Target, a DUF1818 domain-containing protein: MIKKEGPGWRIIFDSSRDNFSTLIGGETWAIELDKSEWKILVEVVMELCDQYKLVKEQLMGDEDITLELERRPWLAILNGDQYGWNLRLILSASGLFNRGAEVYWPRHVTNNVVNAMRSMWDSDYL

Starting minibinder: KKISDLFTVEMSKIEGANSFDTLVFDLLVTSKEDVDEDVAIIVIVRFESGKEVKQNLFIDAPEEGEYYVDNVPFPYFGEIESIEIIIKPRVFSN

This is the structural model for those sequences.
Amino acid sequence: MIKKEGPGWRIIFDSSRDNFSTLIGGETWAIELDKSEWKILVEVVMELCDQYKLVKEQLMGDEDITLELERRPWLAILNGDQYGWNLRLILSASGLFNRGAEVYWPRHVTNNVVNAMRSMWDSDYL
Amino acid sequence: KKISDLFTVEMSKIEGANSFDTLVFDLLVTSKEDVDEDVAIIVIVRFESGKEVKQNLFIDAPEEGEYYVDNVPFPYFGEIESIEIIIKPRVFSN
Repeated sequence: MIKKEGPGWRIIFDSSRDNFSTLIGGETWAIELDKSEWKILVEVVMELCDQYKLVKEQLMGDEDITLELERRPWLAILNGDQYGWNLRLILSASGLFNRGAEVYWPRHVTNNVVNAMRSMWDSDYL
Repeated sequence: KKISDLFTVEMSKIEGANSFDTLVFDLLVTSKEDVDEDVAIIVIVRFESGKEVKQNLFIDAPEEGEYYVDNVPFPYFGEIESIEIIIKPRVFSN
């Protein structure tokens, strides 16, 4: 079991679980993900963060941006400016459980979340 | 007629320890008739500690019948004070 956490966020991967092997959470919310949902989420979030970093170099003053990426079961929405970004995630119903969620990580949290996701991707905790 | 009048929701708490330390429910959502729009089912758990947690569930254009929405987790903050269920047209779309 791998647990990564800080103020306002946590990610737990537990390979001993038969189905929902990953928990992601914010300050007041949590959702459990199967391996496919978790892997696709990491891919989507890393890709959005990379797009933000490229566009961030072109932002003037108080300019902000909205970036979206849909890759089922996820819709991810990034809002940011030259100083930081927040992330809203929509999980659509997938497979057996007909469950969806809308969750949010605020600006002061997102860099820590992405760093954790990249580390877990590199260590094959997917 | 309110869209919420078209549904009943039954919640069952899943007992036992889990490695994520979460509060988990199974839901049975019954639609009384075919619904021509996507439906959000919002579950709000309020704890005696004063913390409030929320889960947004979605069913795409449900037909008359039963929908089993299993393994719905929430962060755990001690004793439950109340549970509120809100049913409305889906408010977020792509």

All structures and outcomes were computed rather than measured, with each effect judged by comparing predicted interfaces.

Trial 1 changed binder Pro73 to Ser, at a strand position where the proline had rested against target Ile31 and Glu32. In silico, the variant's affinity improved over the starting design. Ser73 only grazed target Ala30, Ile31 and Glu32, while binder Leu57 gained contact with target Ala101. Removing the rigid proline may have let the strands settle more comfortably. This variant became the parent sequence, the best design so far and the basis for the next change.

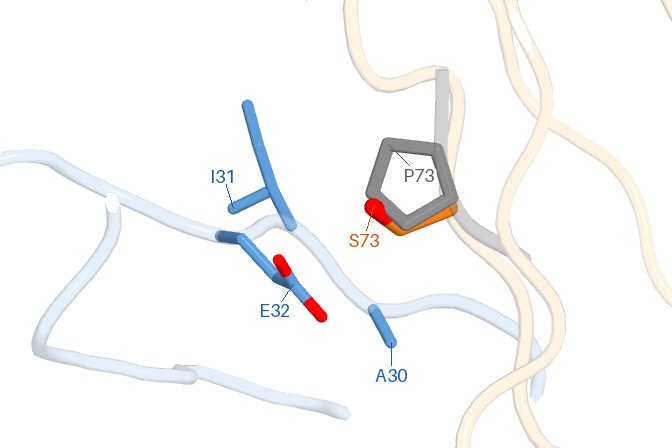
Pro73 to Ser, with the old side chain in gray, the new one in orange, and target Ala30, Ile31 and Glu32 in blue. The close-ups each come from a single predicted structure, whose polar contacts are dashed; some don't hold up in repeat predictions, and the text doesn't count them.

Trial 2 changed Val69 to Phe, on a binder strand where the valine had touched target Arg99. Against the parent sequence, the change was a predicted win on binding. Phe69 lay against target Asn98, binder Tyr68 gained a backbone-to-backbone hydrogen bond with that residue, and binder Asp70 met target Phe97. The broad ring probably helped seat this stretch along the target loop. Phe69 was kept.

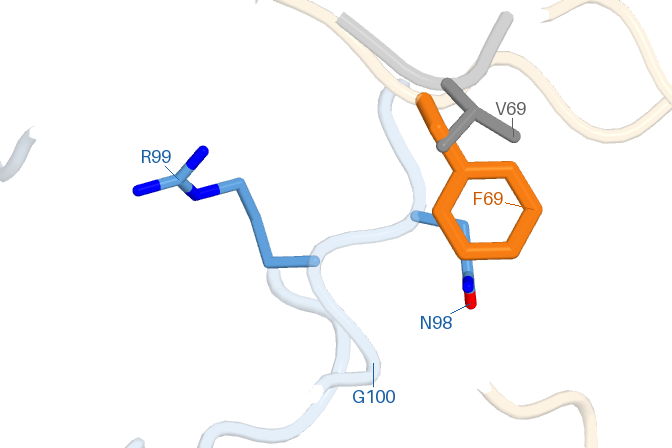
Val69 to Phe, beside target Asn98, Arg99 and Gly100.

Trial 3 changed Phe92 to Ile, at a binder loop position with no consistent target contact in this parent sequence. The target was expected to be bound about as well as before. Isoleucine found no stable partner either, which probably explained the tie. Phe92 stayed.

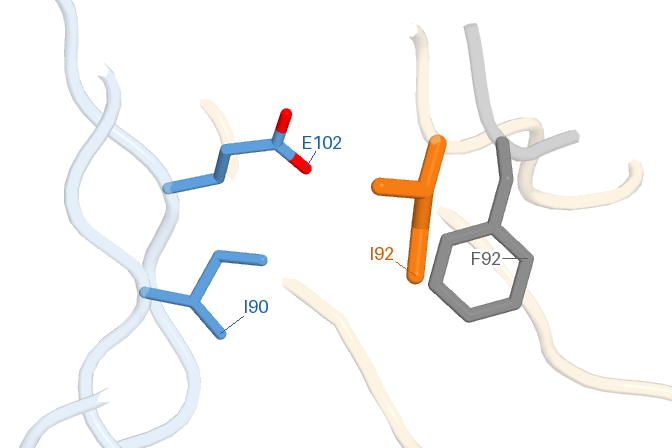
Phe92 to Ile, with target Ile90 and Glu102.

Trial 4 combined two binder strand changes, Asn56 to Thr and Pro75 to Thr. Asn56 had paired its backbone with that of target Glu102, and Pro75 had sat against target Thr28, Trp29 and Ala30. Computed affinity declined sharply relative to the parent sequence. Thr75 hydrogen-bonded to the backbone of the proline's former partners, but Thr56 only skimmed the target, and binder Phe58 lost its backbone bond to target Gly100. Strand pairing seemed to have loosened, though this trial alone could not assign the cause. Neither change was kept.

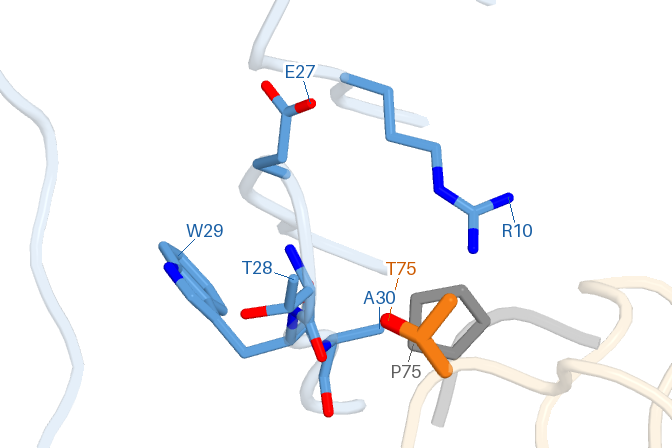
Pro75 to Thr, near target Thr28, Trp29 and Ala30.

Trial 5 changed binder Ile59 to Lys, at a strand position that had just brushed target Asn98. On predicted binding, it roughly tied with the parent sequence. Lys59 hydrogen-bonded to Asn98, but binder Asp21 lost its backbone bond to target Arg10 and binder Leu57 left target Ala101. Gains and losses may have cancelled, and Ile59 was retained.

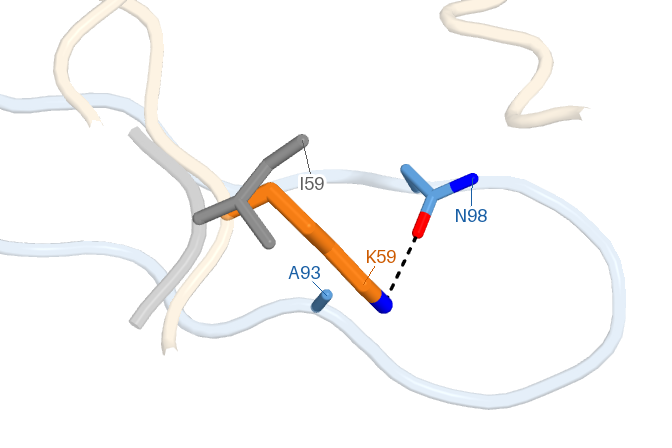
Ile59 to Lys, with target Ala93 and Asn98.

Trial 6 changed Ala17 to Asp, on a binder strand where the alanine had made no lasting target contact. Following the change, the target was predicted to be bound better than by the parent sequence. Asp17 formed a salt bridge with target Arg17, which apparently outweighed the nearby negative charge of target Glu32. Other contacts shifted too, with binder Thr22 losing its hydrogen bond to Glu32 and binder Ser73 settling onto target Ala30. Asp17 was carried forward.

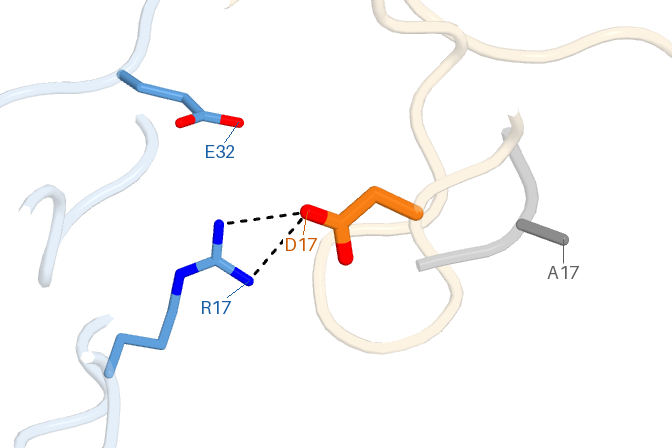
Ala17 to Asp, with target Arg17 and Glu32.

Trial 7 changed binder Thr22 to Tyr, replacing a strand residue that had leaned on target Leu23. In silico, affinity fell far below that of the parent sequence. Tyr22 reached target Arg10, Leu23 and Ala30 and hydrogen-bonded to the arginine, but the backbones of binder Phe20 and Asp21 lost their own bonds to it. The bulky ring probably displaced interactions worth more than those it added. The change was dropped.

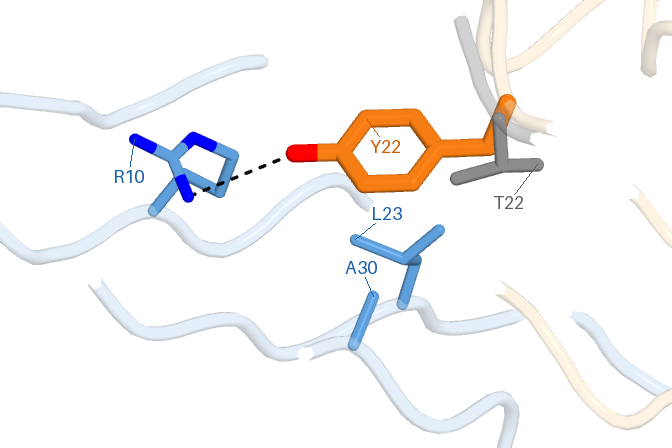
Thr22 to Tyr, among target Arg10, Leu23 and Ala30.

Trial 8 changed Leu57 to Phe, on a binder strand where the leucine had contacted target Ala101. Against the parent sequence, it lost heavily on modelled binding. Phe57 still touched Ala101, and binder Asn56 no longer nestled against target Glu102. These modest differences did not explain so large a loss, although the ring may have fitted poorly. Leu57 stayed.

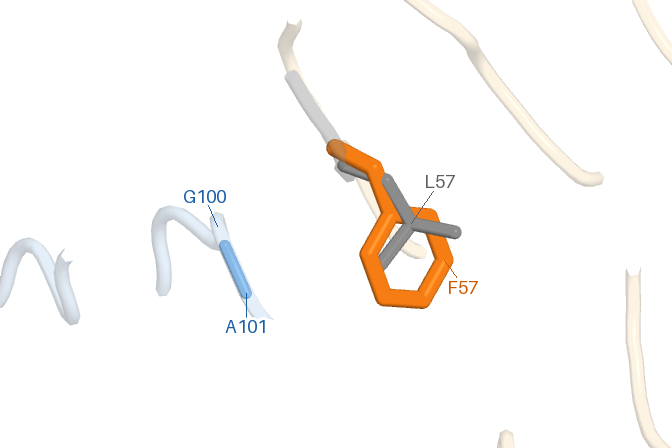
Leu57 to Phe, beside target Gly100 and Ala101.

Trial 9 changed binder Pro75 to Thr on its own. In this parent sequence the proline had lain against target Thr28 and Trp29. The target was expected to be bound far less well after the change. Thr75 traded those contacts for a hydrogen bond to target Arg10, and binder Asn71 and Ser73 shifted their contacts. A polar group seemed a poor substitute for the snug proline ring, and this change could by itself account for the decline in trial 4. Pro75 was retained.

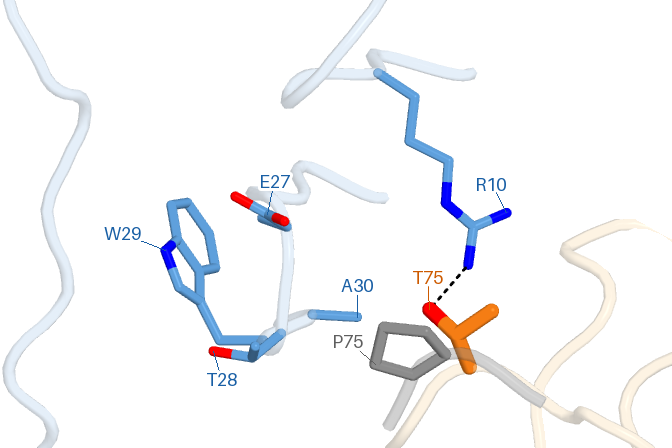
Pro75 to Thr, with target Arg10, Thr28, Trp29 and Ala30.

Trial 10 changed Ser93 to Glu, in a binder loop where the serine had lightly touched target Arg88. Computed affinity was on par with the parent sequence. Glu93 held no steady contact, and binder Phe92 came away from target Ile77 and Ile90. No salt bridge with the arginine appeared, perhaps because this end of the chain was mobile. The change was not kept.

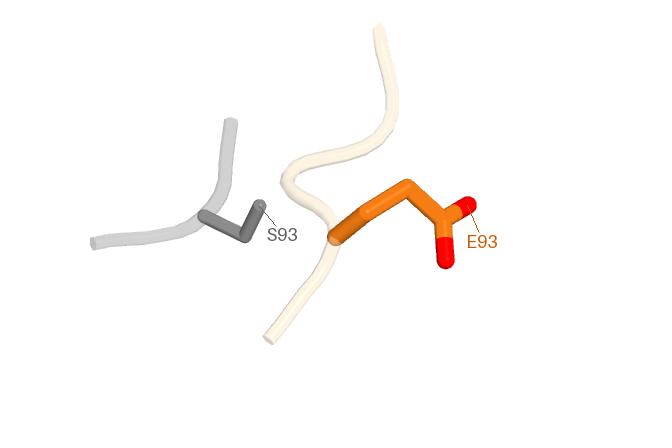
Ser93 to Glu, with no target residue close enough to be drawn.

Trial 11 changed Ser19 to Glu, replacing a binder loop residue that had hydrogen-bonded to target Arg17. The prediction was a near tie with the parent sequence on binding. Glu19 made a salt bridge with Arg17 and touched target Met1 and Asp14. Repulsion from that aspartate plausibly offset the new attraction, and Ser19 stayed.

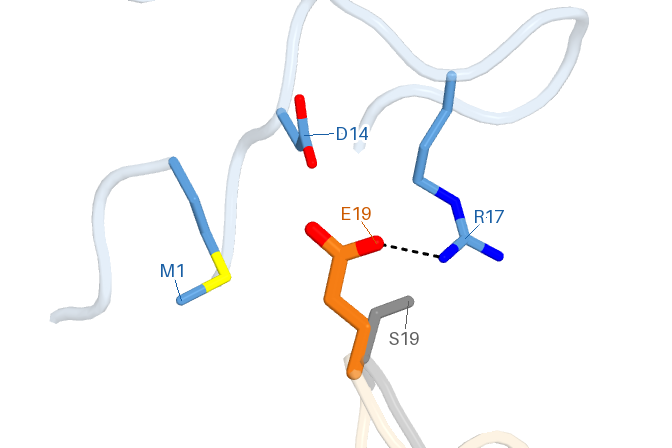
Ser19 to Glu, near target Met1, Asp14 and Arg17.

Trial 12 changed binder Phe58 to Trp. This strand residue had covered target Ile90, Gly100 and Ala101 and shared a backbone hydrogen bond with Gly100. Following the change, the target was predicted to be bound less well than by the parent sequence. Trp58 preserved those contacts and binder Ser93 gained a hydrogen bond to target Glu102, but binder Asn56 lost its packing there. The larger ring may have strained a site better sized for phenylalanine. It was set aside.

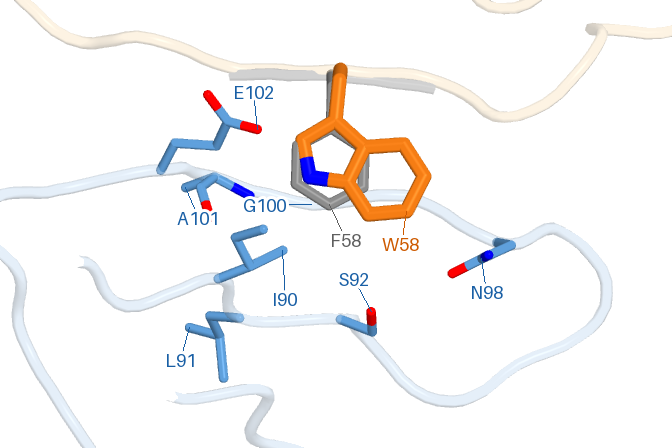
Phe58 to Trp, with target Ile90, Gly100, Ala101 and Glu102.

Trial 13 changed the same binder residue, Phe58, to Glu, removing the ring that had lain over target Ile90, Gly100 and Ala101. In silico, affinity declined steeply relative to the parent sequence. Glu58 made only glancing contact with target Ile90 and Ala93, and the backbone bond to Gly100 was gone. A charged group was probably ill suited to this largely nonpolar patch, where it would shed water without compensation. Phe58 remained.

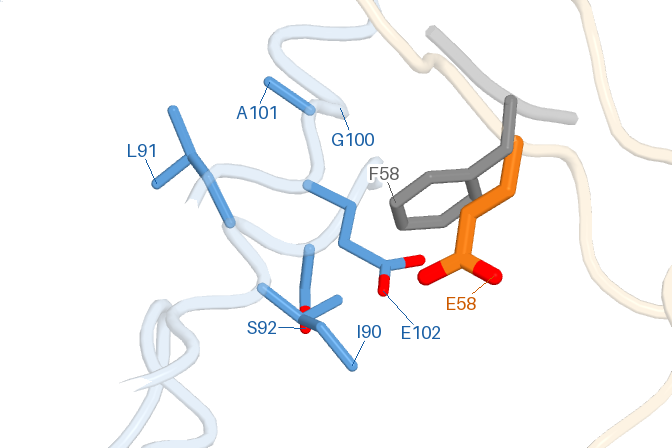
Phe58 to Glu, with target Ile90, Gly100 and Ala101.

Trial 14 paired Ser19 to Trp with Pro75 to Glu. The binder's loop serine had hydrogen-bonded to target Arg17, and its strand proline had rested on target Thr28 and Trp29. Against the parent sequence, the pair lost by a wide margin on predicted binding. The binder could not be placed reliably on the target, so no new contacts could be read. Trial 9 made loss of the proline a reasonable suspect, but neither change was isolated. Both were discarded.

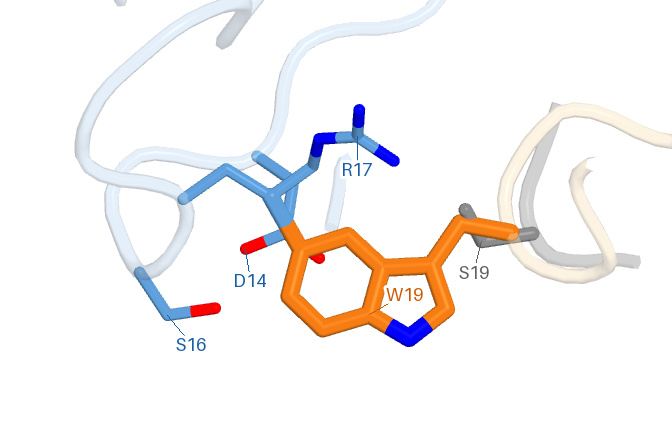
Ser19 to Trp, with target Asp14, Ser16 and Arg17.

Trial 15 combined Arg90 to Tyr and Phe92 to Ile in the binder's terminal loop. Arg90 had formed a salt bridge with target Glu102, and Phe92 had touched target Ile77 and Ile90. With both changes, the target was expected to be bound better than by the parent sequence. Tyr90 hydrogen-bonded to Glu102, Ile92 stayed on target Ile90, and binder Ser93 gained backbone and side-chain hydrogen bonds to Glu102. The loop may have found a better seat around that glutamate. Ile92 alone had tied in trial 3, but in an earlier parent sequence, and Tyr90 was never tried alone, so the credit went to the pair. Both were kept.

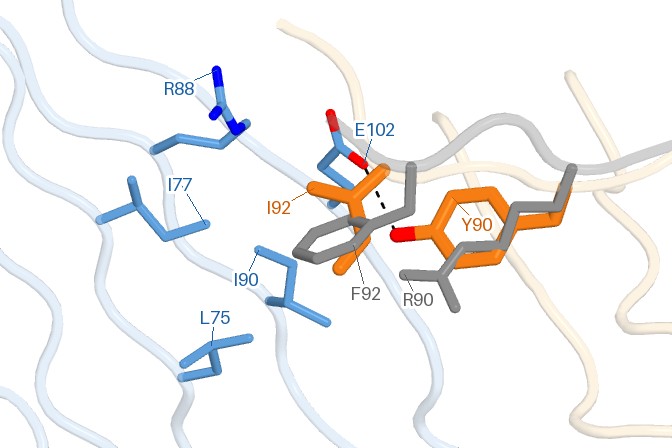
Arg90 to Tyr and Phe92 to Ile, with target Ile77, Arg88, Ile90 and Glu102.

Trial 16 changed binder Phe20 to Lys. This loop residue had nestled among target Ile12, Arg17, Thr22, Leu23 and Glu32, with its backbone bonded to target Arg10. Modelled affinity dropped far below that of the parent sequence. No trustworthy bound arrangement emerged. Lysine probably could not replace the ring's nonpolar packing, and it would have brought a positive charge near the target's arginines. Phe20 was retained.

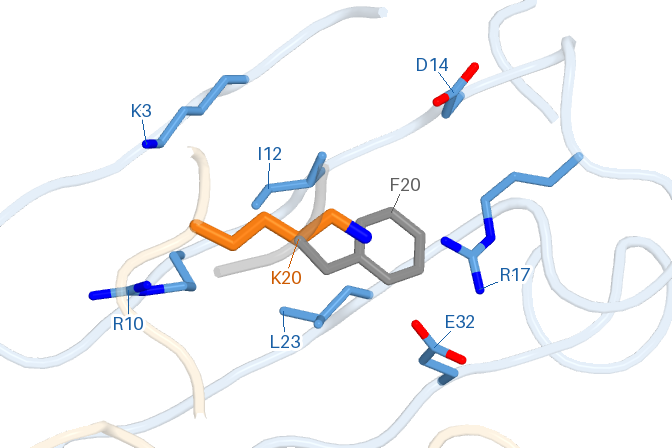
Phe20 to Lys, among target Arg10, Ile12, Arg17, Leu23 and Glu32.

Trial 17 changed binder Asn56 to Thr alone, at the strand position whose backbone had paired with target Glu102. Against the parent sequence, it was a computed tie on binding. Thr56 kept the backbone bond, which suggested that the main chain mattered more here than the choice between these side chains. This also pointed to Pro75 to Thr as the main cause of the loss in trial 4. Asn56 stayed.

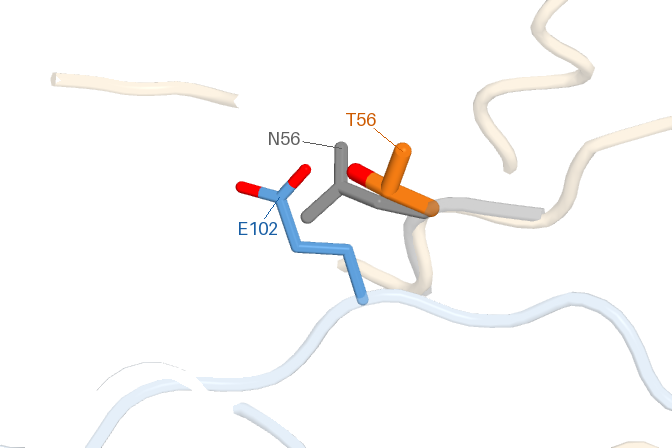
Asn56 to Thr, beside target Glu102.

The best design overall came from trial 15 and carried Ala17 to Asp, Val69 to Phe, Pro73 to Ser, Arg90 to Tyr and Phe92 to Ile. Its interface was modelled with confidence, and its predicted binding was far better than that of the starting design.

Final sequence: KKISDLFTVEMSKIEGDNSFDTLVFDLLVTSKEDVDEDVAIIVIVRFESGKEVKQNLFIDAPEEGEYYFDNVSFPYFGEIESIEIIIKPYVISN

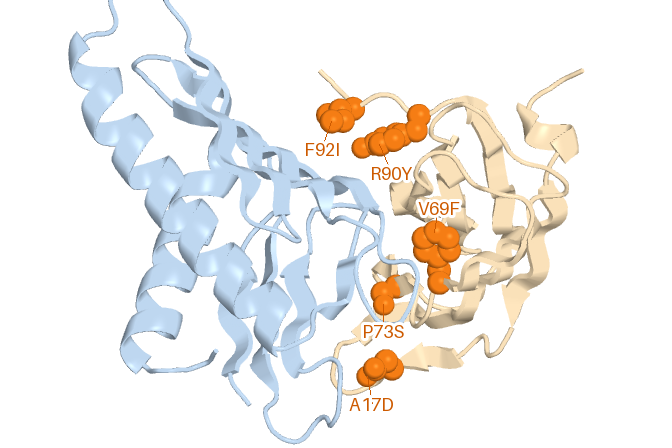
The whole final complex, with the target in pale blue, the binder in pale orange and the side chains that differ from the start as orange spheres.

Overall, the predictions favored a binder that paired its backbone with the target's, through binder positions 54, 56, 58 and 68 opposite target Thr28, Glu102, Gly100 and Asn98. They also favored closely fitted side chains: Phe20 by target Ile12 and Leu23, a small Thr22 alongside, leucine at 57, Phe58 over target Ile90 and Ala101, and Pro75 on target Thr28 and Trp29. Around these, they preferred aspartate at binder position 17 facing target Arg17, an aromatic ring at 69 by target Asn98, serine over proline at 73, and Tyr90 together with Ile92 near target Glu102 and Ile90. They disfavored extra bulk at binder positions 22, 57 and 58, charge in place of the rings at 20 and 58, and replacement of Pro75, even when a new hydrogen bond came in exchange.